# Nanobody variants against a Carboxydocella universal stress protein

The target is a nucleotide-binding universal stress protein of the UspA family from Carboxydocella.

Target sequence: MKKILVAVDGSRHSDKALKAVKDLLRLNDSLAITVLYVIDIPNNVLAHQAGEISPAVFEEQARINAETVLARARDFFRIDGFEVQTLSKYGHPATVICKVAEYEGYDMIVVGSRGLGAVKGLFMGSISSKVAHLAPCPVLIVK

Starting nanobody, numbered sequentially: QVQLQESGGGLVQPGGSLRLSCAASGTTISSLIIGWYRQAPGKERELVASIFRSGRIFYAESVEGRFTISRDNVKNTLYLQMNSLKPEDTAMYYCRDTITDSWGQGTQVTVSS

All structures and binding effects described here are computed predictions, not measurements.

## Variant 1

Problem. How does the starting nanobody respond to p.Phe52Val + p.Phe58Val + p.Thr98Val, in CDR2 and CDR3?

Solution. It is predicted to bind much more tightly, and this variant becomes the template for further mutations. Binder Val52 keeps phenylalanine's packing against target Asp29 and Phe82 but loses Gly81. Val58 only grazes target Arg78, Gly81 and Glu83, where Phe58 packs, and Val98, like threonine, rests against target Asp80.

Binder Ile33 loses target Arg26, while binder Arg53 gains a hydrogen bond to that residue's backbone, plus a salt bridge and a hydrogen bond with target Asp29. Smaller side chains may let CDR2 settle better, but this comparison cannot apportion credit.

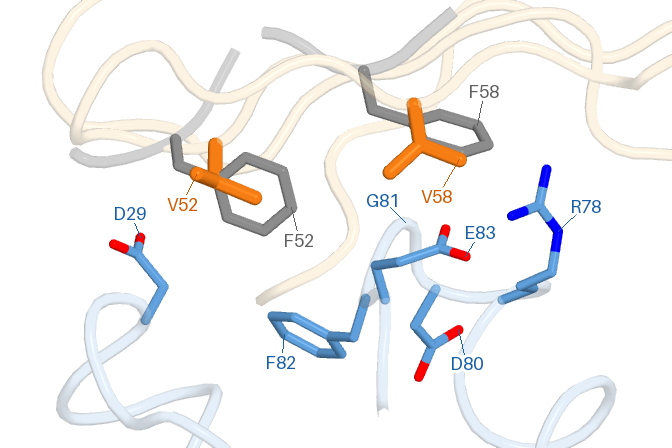
Mutations p.Phe52Val + p.Phe58Val, with old side chains gray and new ones orange, near target Asp29, Arg78, Phe82 and Glu83 in blue. In every panel, a dashed line is a polar contact in that particular model; some don't hold up in repeat predictions, and the text doesn't count them.

## Variant 2

Problem. What follows from p.Ile33Leu + p.Val58Asp + p.Val98Tyr, one mutation in each CDR?

Solution. The combination is predicted to be strongly deleterious. In the template, binder Ile33 meets target Phe82, Val58 brushes target Glu83, and Val98 lies against target Asp80. The variant has no reliable pose, so repulsion between Asp58 and target Glu83, or crowding by tyrosine, remains conjecture.

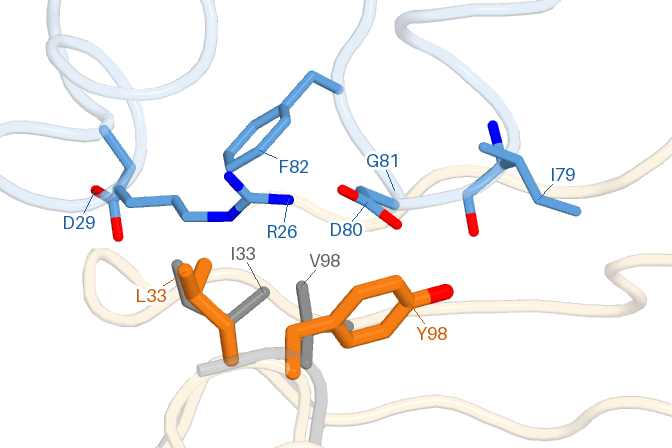
Mutations p.Ile33Leu + p.Val98Tyr overlaid on the template's pose, near target Asp80 and Phe82.

## Variant 3

Problem. What does p.Val98Phe in CDR3 do alone?

Solution. Predicted binding is much weaker. Valine fits against Asp80 in a target helix, whereas the phenylalanine variant cannot be placed with confidence. Both side chains are hydrophobic, suggesting that the ring is too large for the site.

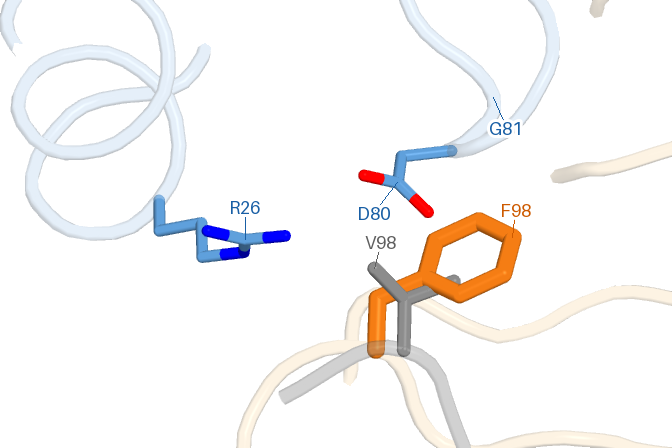
Mutation p.Val98Phe beside target Arg26, Asp80 and Gly81.

## Variant 4

Problem. How does p.Ile33Leu + p.Arg56Ile + p.Arg96Asp, spanning all three CDRs, compare with the template?

Solution. It is predicted to bind far more weakly, and no dependable pose emerges. Template Arg56 and Arg96 hydrogen-bond to the target backbone at Asp29 and Ile79 respectively, and Arg96 pairs with target Asp80. Neither replacement side chain can donate those bonds, and Asp96 could repel the target carboxylate. The contribution of binder Leu33 is unknown.

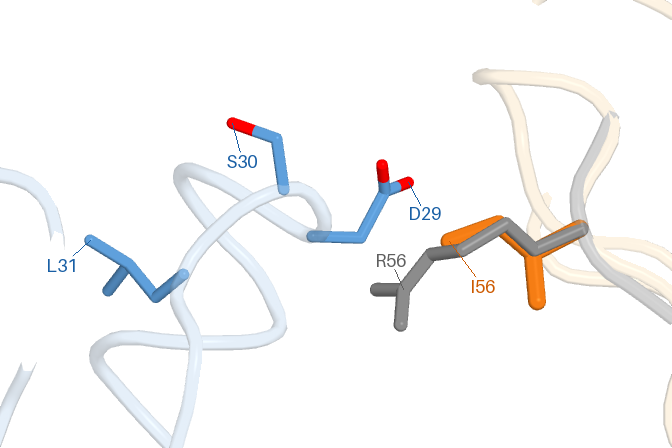
Mutation p.Arg56Ile superimposed on the template's pose, with target Asp29, Ser30 and Leu31.

## Variant 5

Problem. What is the effect of p.Ile33Arg + p.Ser50Val + p.Arg53Lys, in CDR1 and CDR2?

Solution. A large loss of binding is predicted, with the pose left uncertain. Binder Arg33 puts a charge where isoleucine meets target Phe82, and Val50 adds bulk where serine skims target Gly81. Lys53 stays positive but may not reproduce arginine's bonds to target Arg26 and Asp29. Any of these could contribute.

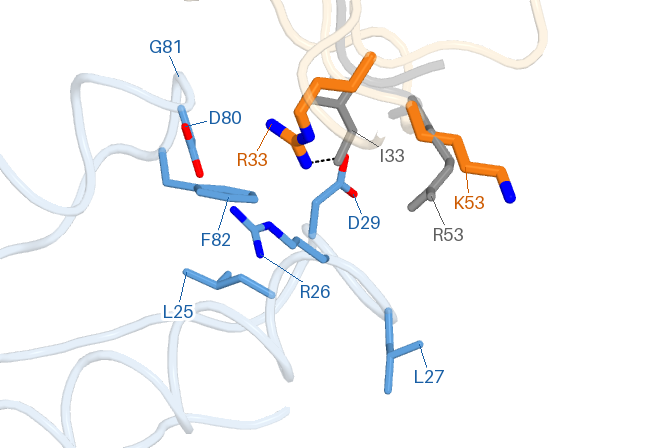
Mutations p.Ile33Arg + p.Arg53Lys near target Arg26, Asp29 and Phe82.

## Variant 6

Problem. How does p.Arg96Pro in CDR3 fare?

Solution. It is predicted to be highly deleterious, yielding no convincing complex. Proline cannot supply arginine's salt bridge to target Asp80 or its hydrogen bond to the target Ile79 backbone. Its ring may also distort the base of CDR3.

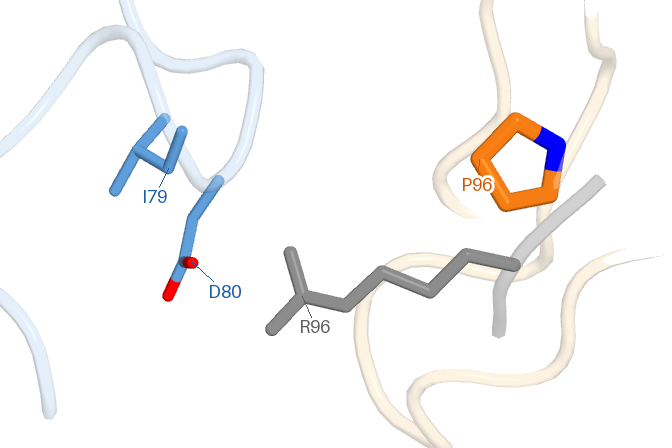
Mutation p.Arg96Pro with target Ile79 and Asp80.

## Variant 7

Problem. What happens with p.Arg96Leu at the same position?

Solution. The variant is predicted to bind more weakly, though the drop is smaller than with proline. Arginine's bonds to target Ile79 and Asp80 disappear, and leucine finds no lasting contact. Since leucine is usually easy on the backbone, the missing polar interactions probably explain the loss.

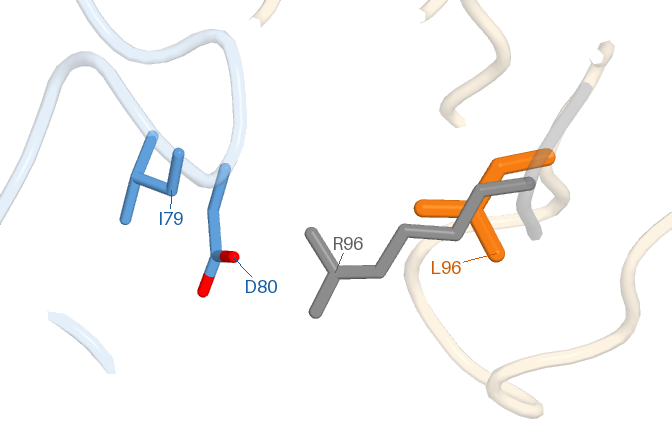
Mutation p.Arg96Leu with target Ile79 and Asp80.

## Variant 8

Problem. How does p.Ser50His in CDR2 affect binding?

Solution. The predicted effect is strongly deleterious. Serine makes only glancing contact with target Gly81, and the histidine variant has no trustworthy pose. The gap beside this target loop may be too narrow for a ring.

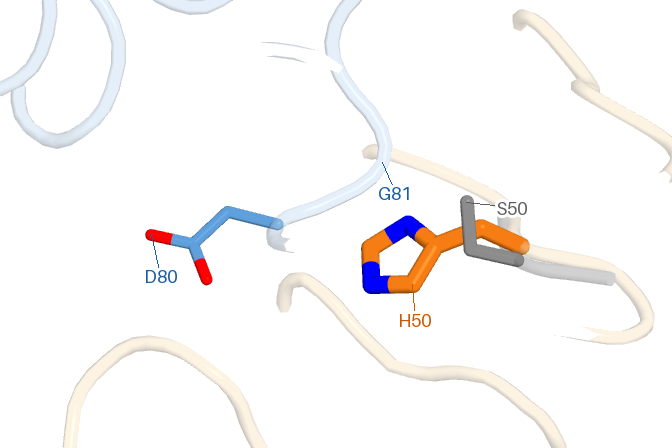
Mutation p.Ser50His beside target Asp80 and Gly81.

## Variant 9

Problem. What results from p.Ile33Arg + p.Val98Arg + p.Ile99Glu, in CDR1 and CDR3?

Solution. Much weaker binding is predicted, without a well-defined pose. The three template residues pack against target Phe82, Asp80 and Arg26 respectively. Binder Arg98 and Glu99 look complementary in charge to their partners, but lost hydrophobic packing or added bulk may outweigh any attraction. The individual effects cannot be separated.

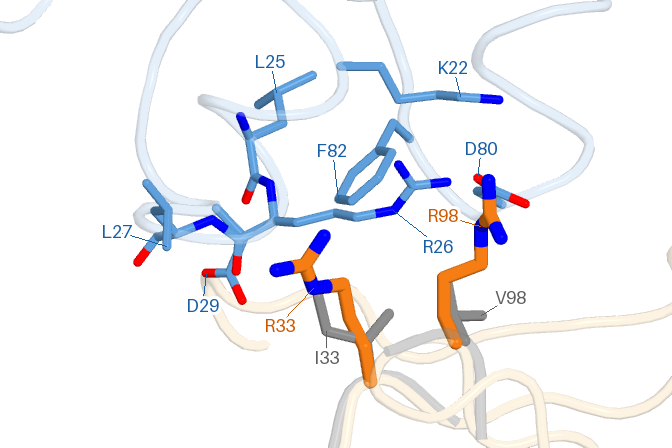
Mutations p.Ile33Arg + p.Val98Arg overlaid on the template's pose, near target Arg26, Asp80 and Phe82.

## Variant 10

Problem. Where does p.Ser50Asn + p.Arg96Lys + p.Val98Asp, in CDR2 and CDR3, leave the design?

Solution. It is predicted to bind far more weakly, and its placement is unresolved. Binder Asp98 brings a like charge to where valine touches target Asp80. Lys96 may imitate arginine's bonds to target Ile79 and Asp80 poorly, and Asn50 may crowd target Gly81. No single cause is isolated.

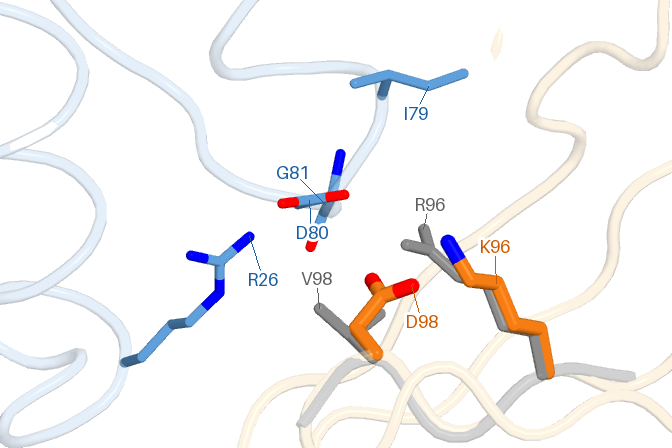
Mutations p.Arg96Lys + p.Val98Asp superimposed on the template's pose, with target Ile79, Asp80 and Gly81.

## Variant 11

Problem. What is the effect of p.Val58Leu in CDR2?

Solution. The mutation is predicted to be beneficial, and this variant becomes the template. Where valine only grazes target Arg78, Gly81 and Glu83, leucine packs against them. Its extra carbon apparently provides the reach to cover this junction of helix and loop, where even charged residues offer nonpolar stems.

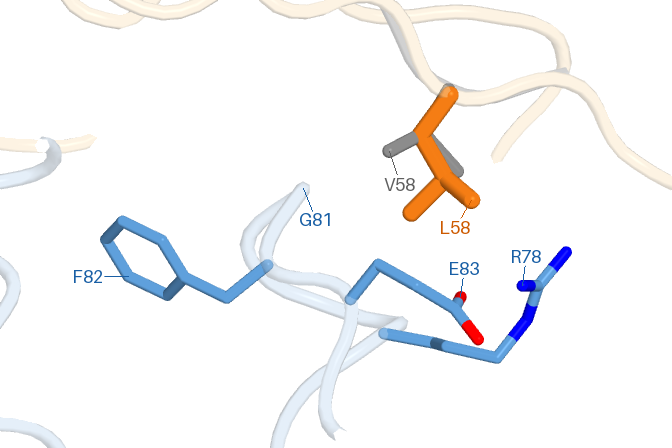
Mutation p.Val58Leu near target Arg78, Gly81 and Glu83.

## Variant 12

Problem. How does p.Val52Tyr in CDR2 fare?

Solution. It is predicted to bind much more weakly. Tyrosine retains valine's packing against target Asp29 and Phe82 and adds a hydrogen bond to the target Glu83 backbone. Binder Leu47 and Ser50 gain packing against target Gly81, as does Leu58 against target Phe82. However, binder Ser54 and Arg56 lose their hydrogen bonds to target Asp29. The ring seems to shift CDR2, sacrificing bonds worth more than the new contacts.

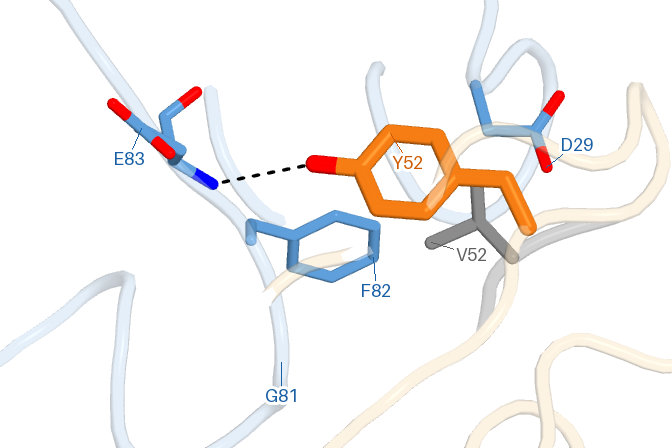
Mutation p.Val52Tyr with target Asp29, Phe82 and Glu83.

## Variant 13

Problem. What does p.Arg53Thr in CDR2 change?

Solution. Weaker binding is predicted. Threonine keeps the hydrogen bond from its backbone to target Asp29 and forms another through its side chain. It lacks arginine's salt bridge there and its bond to the target Arg26 backbone, and binder Ile99 also loses its packing against Arg26. Arginine's length and charge both appear useful.

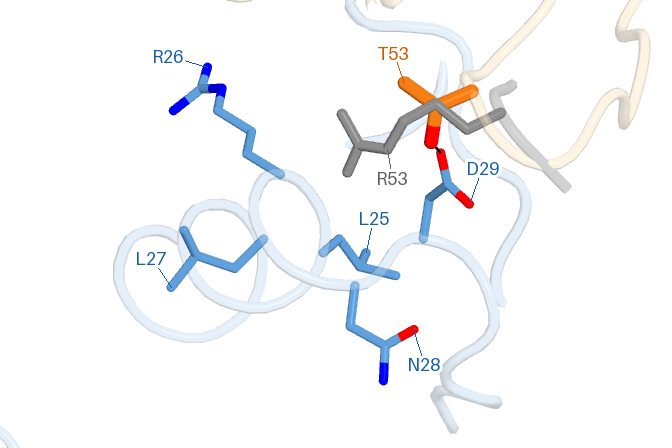
Mutation p.Arg53Thr beside target Arg26, Leu27 and Asp29.

## Variant 14

Problem. How does the template respond to p.Leu58Arg in CDR2?

Solution. This mutation is predicted to be severely deleterious. Arginine keeps leucine's contact with target Glu83 but loses Arg78 and Gly81. Binder Val52 leaves target Phe82, while the Arg53 salt bridge and Ser54 backbone bond to target Asp29 vanish. Target Arg26 gains packing from binder Ile33 but also lies near the like charge of binder Arg96. Repulsion from target Arg78 may be displacing the whole interface.

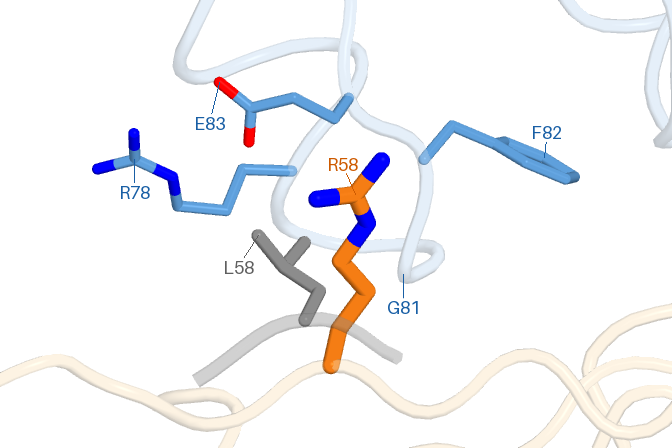
Mutation p.Leu58Arg near target Arg78, Gly81 and Glu83.

## Variant 15

Problem. What happens when p.Val52Phe restores the starting residue in CDR2?

Solution. The variant is predicted to bind far more weakly. Valine packs against target Asp29 and Phe82, while phenylalanine gives no reliable pose in this background. Together with the tyrosine result, this argues against a ring here and suggests that Val52 contributes to the gain in variant 1.

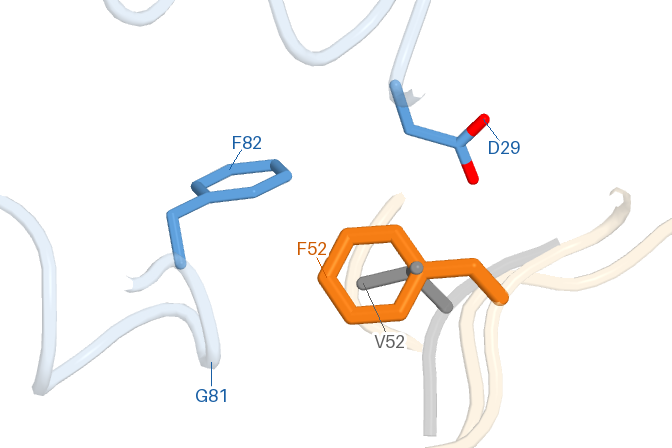
Mutation p.Val52Phe with target Asp29, Gly81 and Phe82.

## What this target wants from a binder

The best design is variant 11, carrying p.Phe52Val + p.Phe58Leu + p.Thr98Val. It is predicted to bind much more tightly than the start, with moderate confidence in its modelled interface.

Final sequence: QVQLQESGGGLVQPGGSLRLSCAASGTTISSLIIGWYRQAPGKERELVASIVRSGRILYAESVEGRFTISRDNVKNTLYLQMNSLKPEDTAMYYCRDVITDSWGQGTQVTVSS

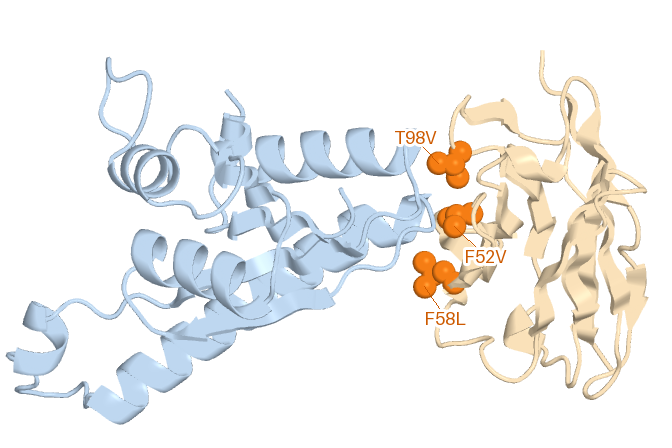
The final complex, with the target pale blue, the binder pale orange and side chains that differ from the start as orange spheres.

The predictions favor a binder arginine at each of two target aspartates: Arg53 at Asp29, supported by hydrogen bonds from binder Ser54 and Arg56, and Arg96 at Asp80. Around these, they favor closely sized aliphatic side chains, with valine at binder positions 52 and 98 and leucine at 58, plus a small serine at 50. Binder Ile33 and Ile99 add packing, and Tyr37 and Tyr59 add hydrogen bonds, though none is tested alone.

The predictions disfavor rings at binder positions 50, 52 and 98, arginine and possibly any charge at 58, and replacing either salt-bridging arginine. They also caution against extra contacts that come at the expense of the bonds around target Asp29.